# Side-chain swaps in a minibinder against phosphoribosylglycinamide formyltransferase

The target was phosphoribosylglycinamide formyltransferase.

Target sequence: MDSGGASIRIGSVDNPIRLAVFISGSGSGMDALIRHQMSSPSLHQTILVLSNRSDVAGLIKAEAHGIETVVIETDASITASIDRREEHESRIMSVLEEYEIEAVILSGYMRILSPHFVRSWEGRLLNIHPSLLPKYPGAHAHRDALADGASITGCTVHFVDEGVDTGRILAQREVPVLPDDNEQTLSERVKKIEHQLYPEVIDAFAAGKITNN

Starting binder: SREEIAKEIIEKIKKVGEEAEKNGEDPDDVMKKLLDEILEEIGILKLLSVHGKIIELRKKYLDDPVFIKGFNAFDNLFEELEEKYLSEYYNY

Folding the sequences together gives this model.
Amino acid sequence: MDSGGASIRIGSVDNPIRLAVFISGSGSGMDALIRHQMSSPSLHQTILVLSNRSDVAGLIKAEAHGIETVVIETDASITASIDRREEHESRIMSVLEEYEIEAVILSGYMRILSPHFVRSWEGRLLNIHPSLLPKYPGAHAHRDALADGASITGCTVHFVDEGVDTGRILAQREVPVLPDDNEQTLSERVKKIEHQLYPEVIDAFAAGKITNN
Amino acid sequence: SREEIAKEIIEKIKKVGEEAEKNGEDPDDVMKKLLDEILEEIGILKLLSVHGKIIELRKKYLDDPVFIKGFNAFDNLFEELEEKYLSEYYNY
């Protein structure tokens, strides 16, 4: 069970599951995860924080915790988009192999991963999305919830598949939408719940309590 | 299914690219029109979701330089669309 789609080993405090966290920005979810790992003995450990963008706050936060960071940007000199995407992911996969990463945690990572990447990490590639999927998929979950007049929204932790926000749902948590909410106030309320839910699901994942699809 | 949608899109790219080559049309112009038609028909989320299958199906035509020229024009426009769509998330 060592090719794409294989389940991970069960982590232990003496040998935690080795995680990479992918970010593109503030890294607040990554920061919450690292703080959770530091607050008590954990079955998982963040080995590496990877960003596709330089100069983002998440890199500073990871470095403040003493966590290794790497920035891997696309090579703009490659003119064909398909070749540029493949070259970028090849460098990412080499780094993941170098650090012996066992699972990838997407936390505000704003790139769609190729089918090859997704298949290689099947069953060990997680994402959190700020809605109650399948409602409000895509990049505008809070705007769409507000436009829909929703009284309830939430967040969803799921495995990543080849679609956008369509992978198997692992857990969800509801968050109220208040009458005076805008995108900022709603996103901050959902974010607080994401910071609780994602570490809980990752705990369960590392403990072998989540079956692979 | 995603596979069926991707197959339809690949066939449209091939056909539009061949007609553009025959007529001396700019592949960027014809592929922009095609992309706009696809977006109107299935929407950005469905198109993003099938993009991986489109990339896989491209492999059947690697020896067809007219197809590859048209495909690259389409895919470069698609990547610009994807980046713009995702960047709107950062602008709240």

All structures and outcomes were predicted by computer, and none was measured.

## 1. Tyr89Leu and Tyr92Trp

Together, Tyr89Leu and Tyr92Trp ranked worse than the starting design, which remained the reference. In helix 4, Leu89 kept tyrosine's contacts with target Met110 and Ala139. At the binder's tail, Trp92 reached target Arg53, where Tyr92 had lacked a steady partner. These contacts did not explain the decline.

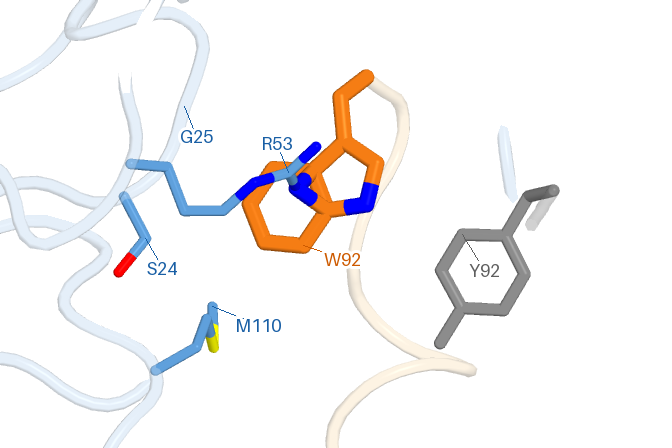
Tyr92Trp near target Ser24, Gly25, Arg53 and Met110, with the old binder laid onto the new pose (old side chain gray, new orange, target blue). The close-ups each come from a single predicted structure, whose polar contacts are dashed; some don't hold up in repeat predictions, and the text doesn't count them.

## 2. Leu86Tyr

Leu86Tyr, in helix 4, left the ranking essentially unchanged and was not kept. Leucine had only grazed target Met110, Arg111 and Ala139, whereas the larger ring rested against Met110, Ile112 and Ala139. Fuller contact with this nonpolar patch brought no evident benefit by itself.

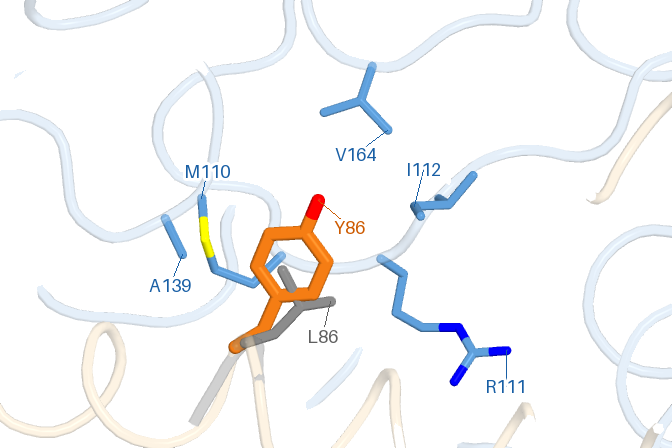
Leu86Tyr beside target Met110, Arg111, Ile112 and Ala139.

## 3. Lys53Leu, Tyr85Arg and Glu88Ile

Lys53Leu, Tyr85Arg and Glu88Ile ranked far worse and were discarded. No reliable pose emerged. In helix 3, Lys53 had paired with target Glu162, albeit near the like-charged Arg119. In helix 4, Tyr85 had covered target Ala139 and His140 and hydrogen-bonded to the Ala139 backbone, while Glu88 had bonded to His140. Disrupting these polar contacts together was a plausible cause.

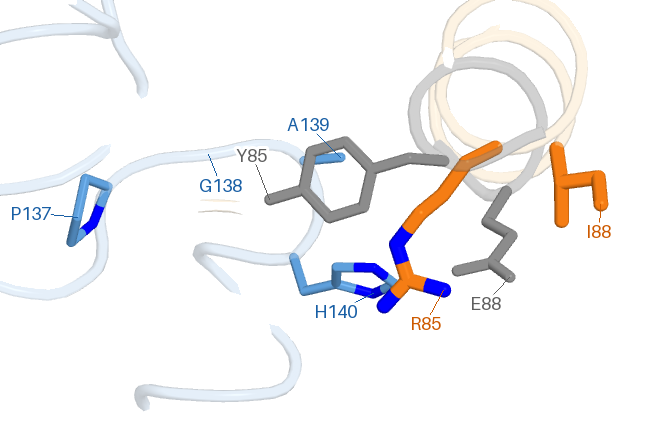
Tyr85Arg and Glu88Ile near target Ala139 and His140.

## 4. Val16Thr, Ser49Thr and Leu86Tyr

The combination of Val16Thr, Ser49Thr and Leu86Tyr was computed to be favorable and became the reference. Position 16, in helix 1, had no steady target contact either way. In helix 3, Thr49 still touched target Gly163 but lacked serine's hydrogen bond to the Val164 backbone. Tyr86 again covered target Met110, Ile112 and Ala139. Elsewhere, binder Asn76 bonded to the backbone of target Thr79, and binder Glu88 paired with target Arg143. Since Leu86Tyr alone had been neutral, the gain presumably required at least one threonine.

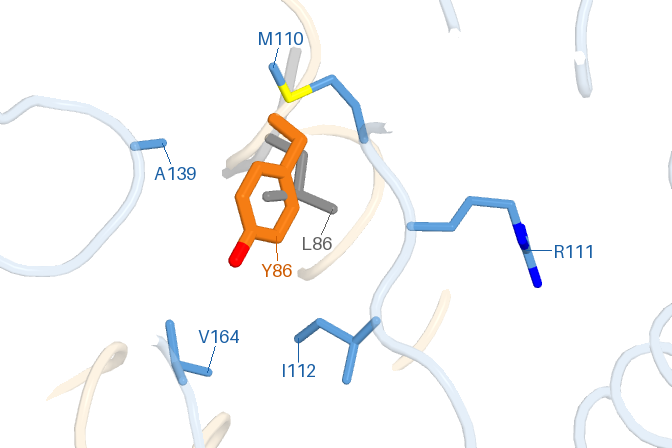
Leu86Tyr with target Met110, Ile112, Ala139 and Val164.

## 5. Glu79Asp

Glu79Asp, in helix 4, was predicted to stabilize the complex and was carried forward. Aspartate retained the contact with target Ser81 and the salt bridge to Arg84, and added a bridge to Arg85. The shorter side chain may have held its charge more favorably beside these arginines, although binder Glu88 lost its hydrogen bond to target His140.

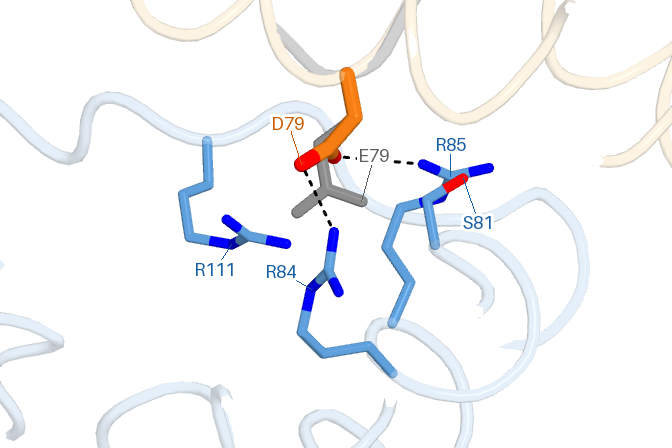
Glu79Asp beside target Ser81, Arg84 and Arg85.

## 6. Leu45Met, Leu48Met and Asn76His

With Leu45Met, Leu48Met and Asn76His, the design ranked worse, and the reference stood. Both helix 3 methionines kept the leucines' contacts and extended them, Met45 to target Gly138 and Met48 to Val164. In helix 4, however, Asn76 had hydrogen-bonded to target Thr79 and Ser81, and histidine merely brushed Ser81. Losing those bonds may have outweighed the extra packing.

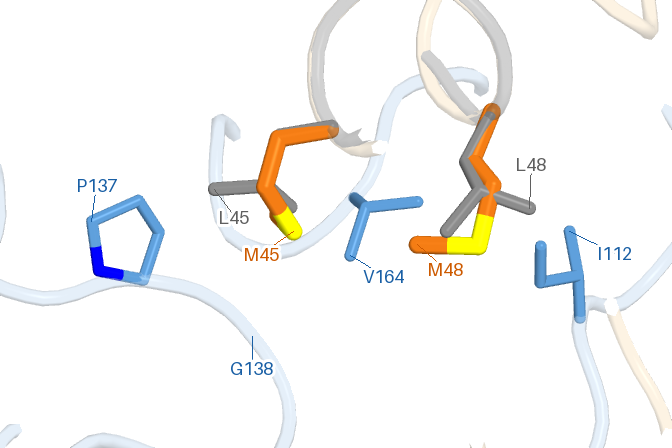
Leu45Met and Leu48Met near target Ile112, Pro137, Gly138 and Val164.

## 7. Leu48Val, Lys53Asn and Phe71Tyr

Leu48Val, Lys53Asn and Phe71Tyr were computed to be unfavorable and were dropped. In helix 3, the shorter Val48 no longer reached target Ile112, and neutral Asn53 gave up the salt bridge to target Glu162. Either loss could have mattered. In helix 4, Tyr71 met target Ile82 more fully than phenylalanine had, apparently without compensating.

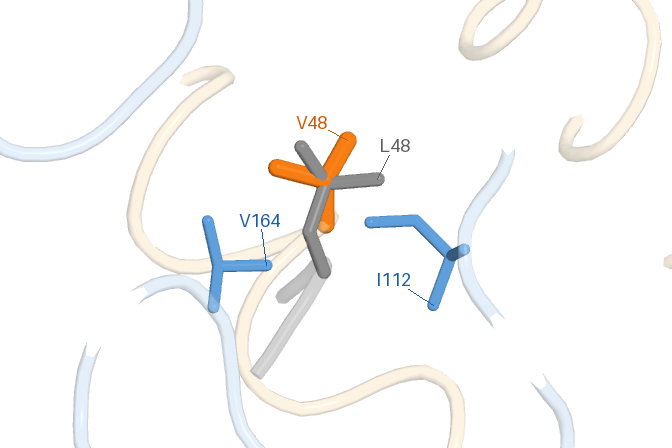
Leu48Val near target Ile112 and Val164.

## 8. Leu45His

Leu45His made no appreciable difference to the ranking, so leucine stayed in helix 3. Histidine preserved the contacts with target Pro137 and Val164 and added a hydrogen bond to the Val164 backbone. That bond may only have repaid the cost of withdrawing a polar ring from water.

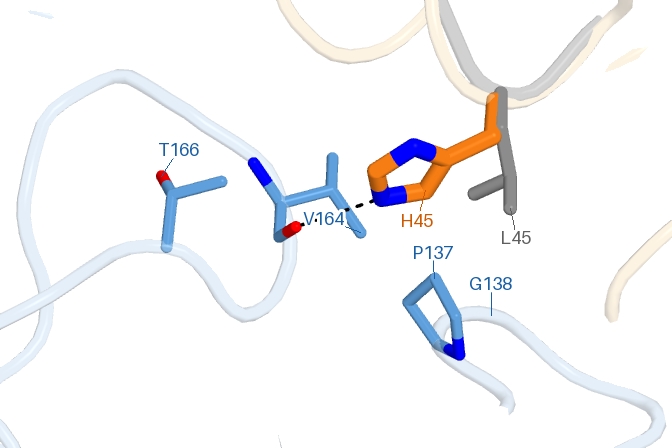
Leu45His beside target Pro137, Gly138, Val164 and Thr166.

## 9. Glu82His

Glu82His, in helix 4, ranked level with the reference and was not adopted. Glutamate had lain against target Ile112 and hydrogen-bonded to its backbone. Histidine lost the bond but contacted both Arg111 and Ile112, suggesting that a negative charge was dispensable here.

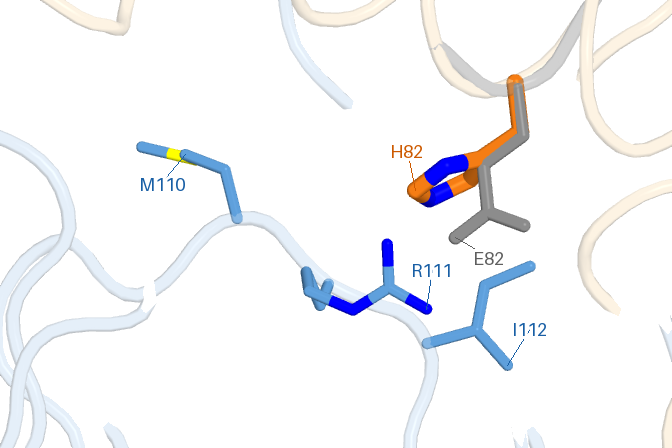
Glu82His beside target Met110, Arg111 and Ile112.

## 10. Phe71Gly and Glu88Gly

Phe71Gly and Glu88Gly were predicted to destabilize the complex greatly and were rejected. The swaps removed Phe71's light contact with target Ile82 and Glu88's salt bridge to target Arg143. Binder Asp75 also lost its hydrogen bonds to target Ser81. Because glycine favors helices poorly, the pair may additionally have loosened helix 4.

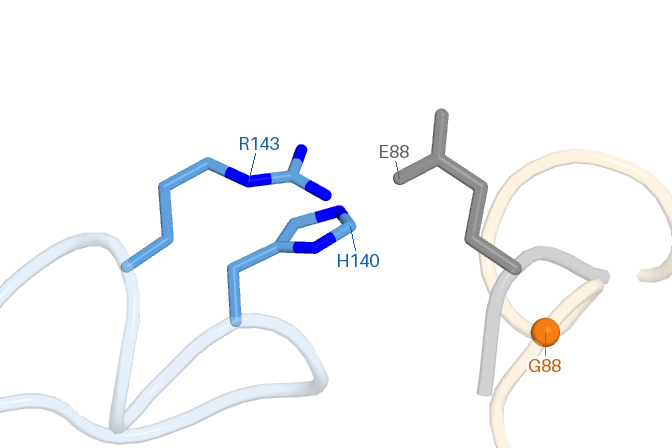
Glu88Gly near target His140 and Arg143.

## 11. Arg2Tyr, Glu82Met and Tyr90Met

Arg2Tyr, Glu82Met and Tyr90Met were computed to be neutral overall, leaving the reference unchanged. In helix 1, tyrosine forfeited Arg2's salt bridge to target Asp161 and hydrogen bond to Thr166. In helix 4, Met82 still met target Ile112, without the backbone bond, and Met90 reproduced tyrosine's contacts with target Ser24, Arg53 and Met110. The lost polar contacts seemed expendable, unless the methionines offset them.

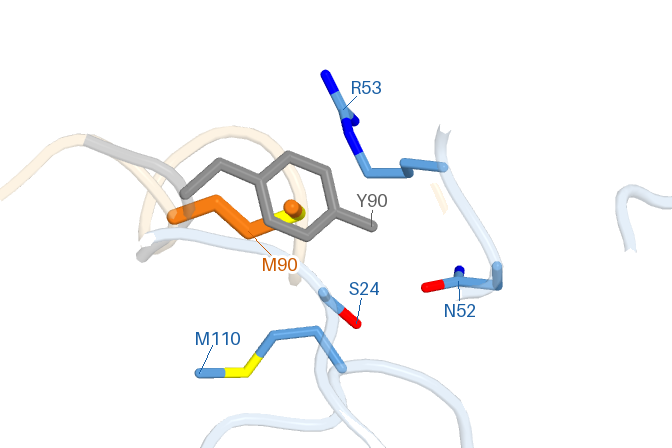
Tyr90Met among target Ser24, Asn52, Arg53 and Met110.

## 12. Glu56Leu and Tyr90Lys

The design bearing Glu56Leu and Tyr90Lys ranked far worse and was set aside. In helix 3, Leu56 stayed against target Pro115 and relieved the nearby like charge of Glu162, but lost the salt bridge to Arg119. Lys90 kept none of tyrosine's contacts, perhaps because target Arg53 repelled it. The two effects could not be separated.

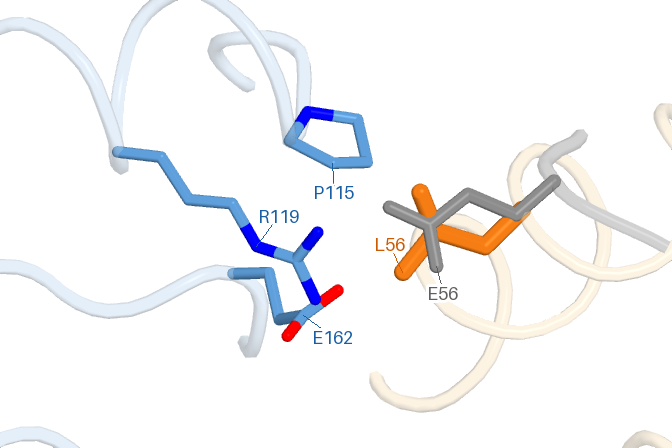
Glu56Leu near target Pro115, Arg119 and Glu162.

## 13. His51Tyr and Leu77His

His51Tyr and Leu77His ranked better, establishing a new reference. In helix 3, His51 had scarcely reached target Arg85, whereas tyrosine lay against it, as aromatic rings often do with arginine. Position 77, in helix 4, had no steady target partner before or after. Binder Ile55 also gained contact with target Pro115, Glu82 with target Arg85, and Tyr89 with the target Ala139 backbone. Tyr51 was the likelier contributor, though it was never tested alone.

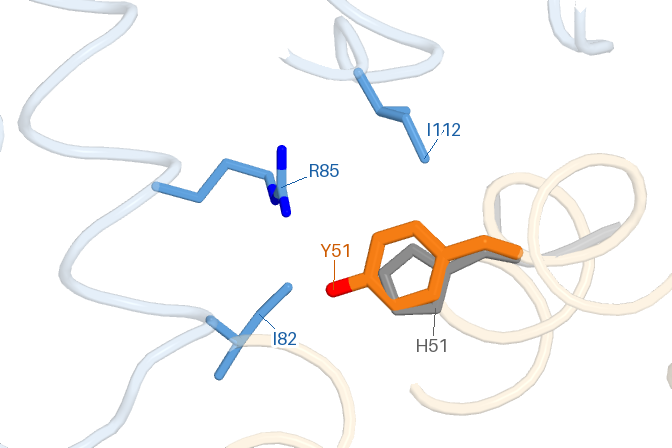
His51Tyr beside target Ile82, Arg85 and Ile112.

## 14. Glu25Asp

Glu25Asp had no clear effect on the ranking and was not retained. This binder loop position made no steady target contact with either acid, consistent with its indifference to the swap.

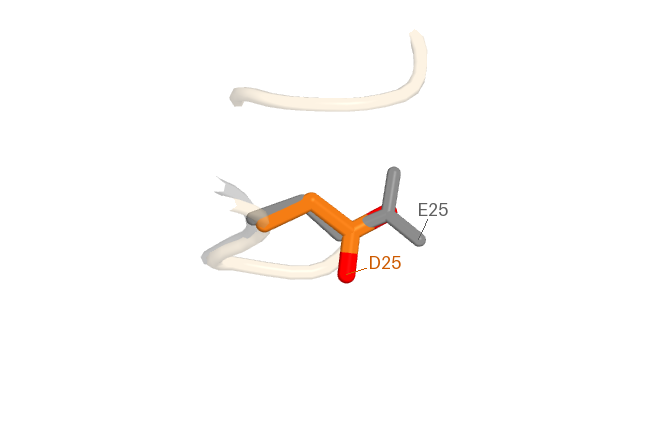
Glu25Asp, with no target residue close enough to be drawn.

## 15. Phe78Leu

After Phe78Leu the design ranked about the same, so phenylalanine remained in helix 4. Its ring had only skimmed target Arg85 and Ile112, and leucine held neither contact. Such marginal contacts appeared to contribute little.

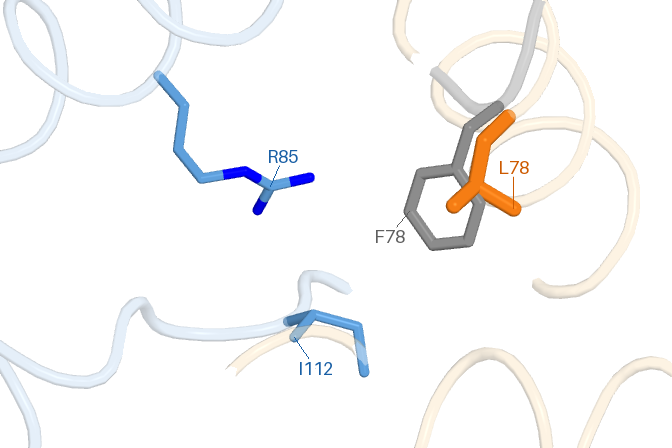
Phe78Leu near target Arg85 and Ile112.

## 16. Asp79Glu and Tyr86Leu

Asp79Glu and Tyr86Leu, both reversions in helix 4, were computed to be strongly unfavorable and were not kept. Glu79 matched the contacts that aspartate made in this reference, with target Ser81 and Arg84. Leu86 met target Ile112 instead of Met110 and Ala139. Elsewhere, binder Ile55, Asn76 and Glu88 lost their links to target Pro115, Thr79 and Arg143, respectively. The result agreed with the earlier preference for Asp79, but left the share of Tyr86 uncertain.

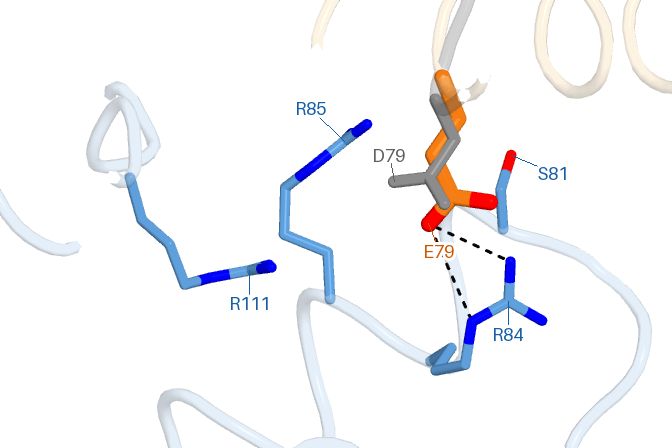
Asp79Glu beside target Ser81, Arg84 and Arg85.

## 17. Ile54Leu

Ile54Leu, in helix 3, was predicted to destabilize the complex, and the reference was retained. Neither residue steadily touched the target, yet binder Asn76 and Tyr89 lost hydrogen bonds to the backbones of target Thr79 and Ala139. Altered packing within the binder may have shifted helix 4.

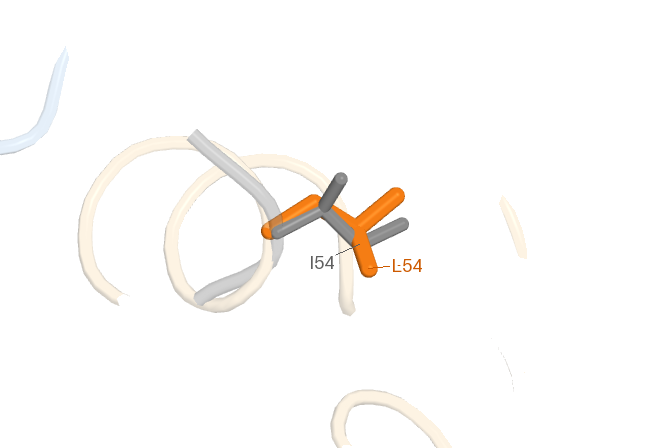
Ile54Leu, with no target residue within drawing range.

## 18. Tyr51Asn, Ile55Trp and Tyr90Glu

Tyr51Asn, Ile55Trp and Tyr90Glu ranked far worse and were abandoned. The variant could not be placed on the target with confidence. Asparagine removed the ring that had met target Arg85, tryptophan may have crowded target Ile82 and Pro115, and glutamate introduced charge near target Met110. Without a dependable structure, these explanations remained tentative.

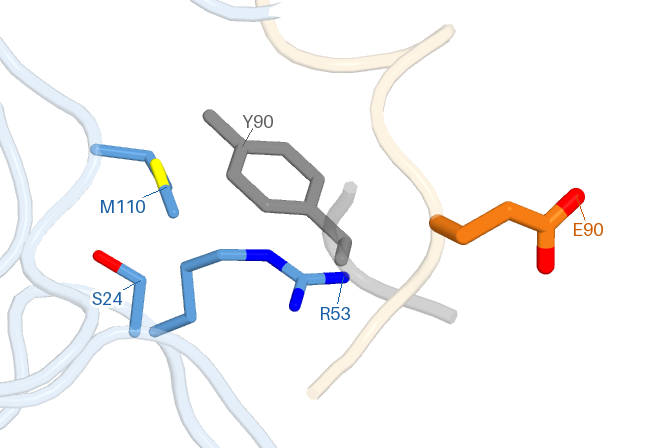
Tyr90Glu near target Ser24, Arg53 and Met110, with the variant laid onto the earlier design's pose.

## The resulting design and the target's preferences

The best design came from trial 13 and carried Val16Thr, Ser49Thr, His51Tyr, Leu77His, Glu79Asp and Leu86Tyr. It ranked far better than the start, with a confidently predicted interface.

Final binder: SREEIAKEIIEKIKKTGEEAEKNGEDPDDVMKKLLDEILEEIGILKLLTVYGKIIELRKKYLDDPVFIKGFNAFDNHFDELEEKYYSEYYNY

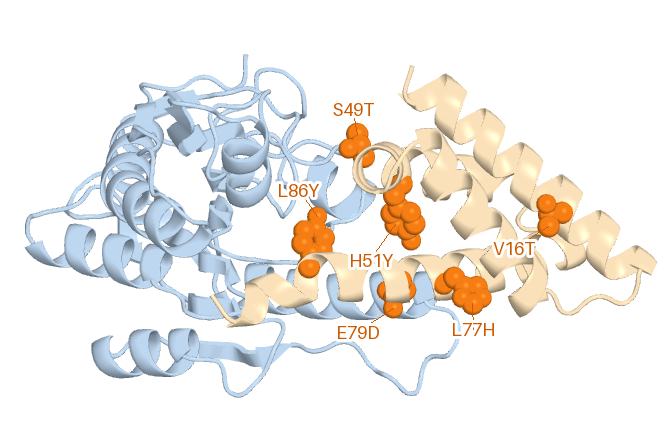
The final complex, with the target pale blue, the binder pale orange and the side chains that differ from the start as orange spheres.

The predictions favored an interface carried by binder helices 3 and 4, with acidic side chains facing the target's arginines: Glu56 at Arg119, Asp79 at Arg84 and Glu88 at Arg143. Aspartate over glutamate at position 79 was the only gain isolated to one swap. Binder Asp75 and Asn76 supplied short hydrogen-bonding side chains around target Ser81.

The favored packing placed binder Leu48 against target Ile112, Ile55 against Ile82 and Pro115, and Tyr51 against Arg85. Binder tyrosines 85, 86, 89 and 90 covered the surface around target Met110, Ala139 and His140. Positions 45, 78 and 82 tolerated the single swaps tried, and methionine appeared acceptable at 90.

The predictions argued against leucine at binder position 54 and, less directly because the swaps came in groups, against glycines in helix 4, charge at 90, a shorter residue at 48, and removing the polar contacts of 56, 76, 85 or 88. Additional contacts alone did not reliably improve predicted binding.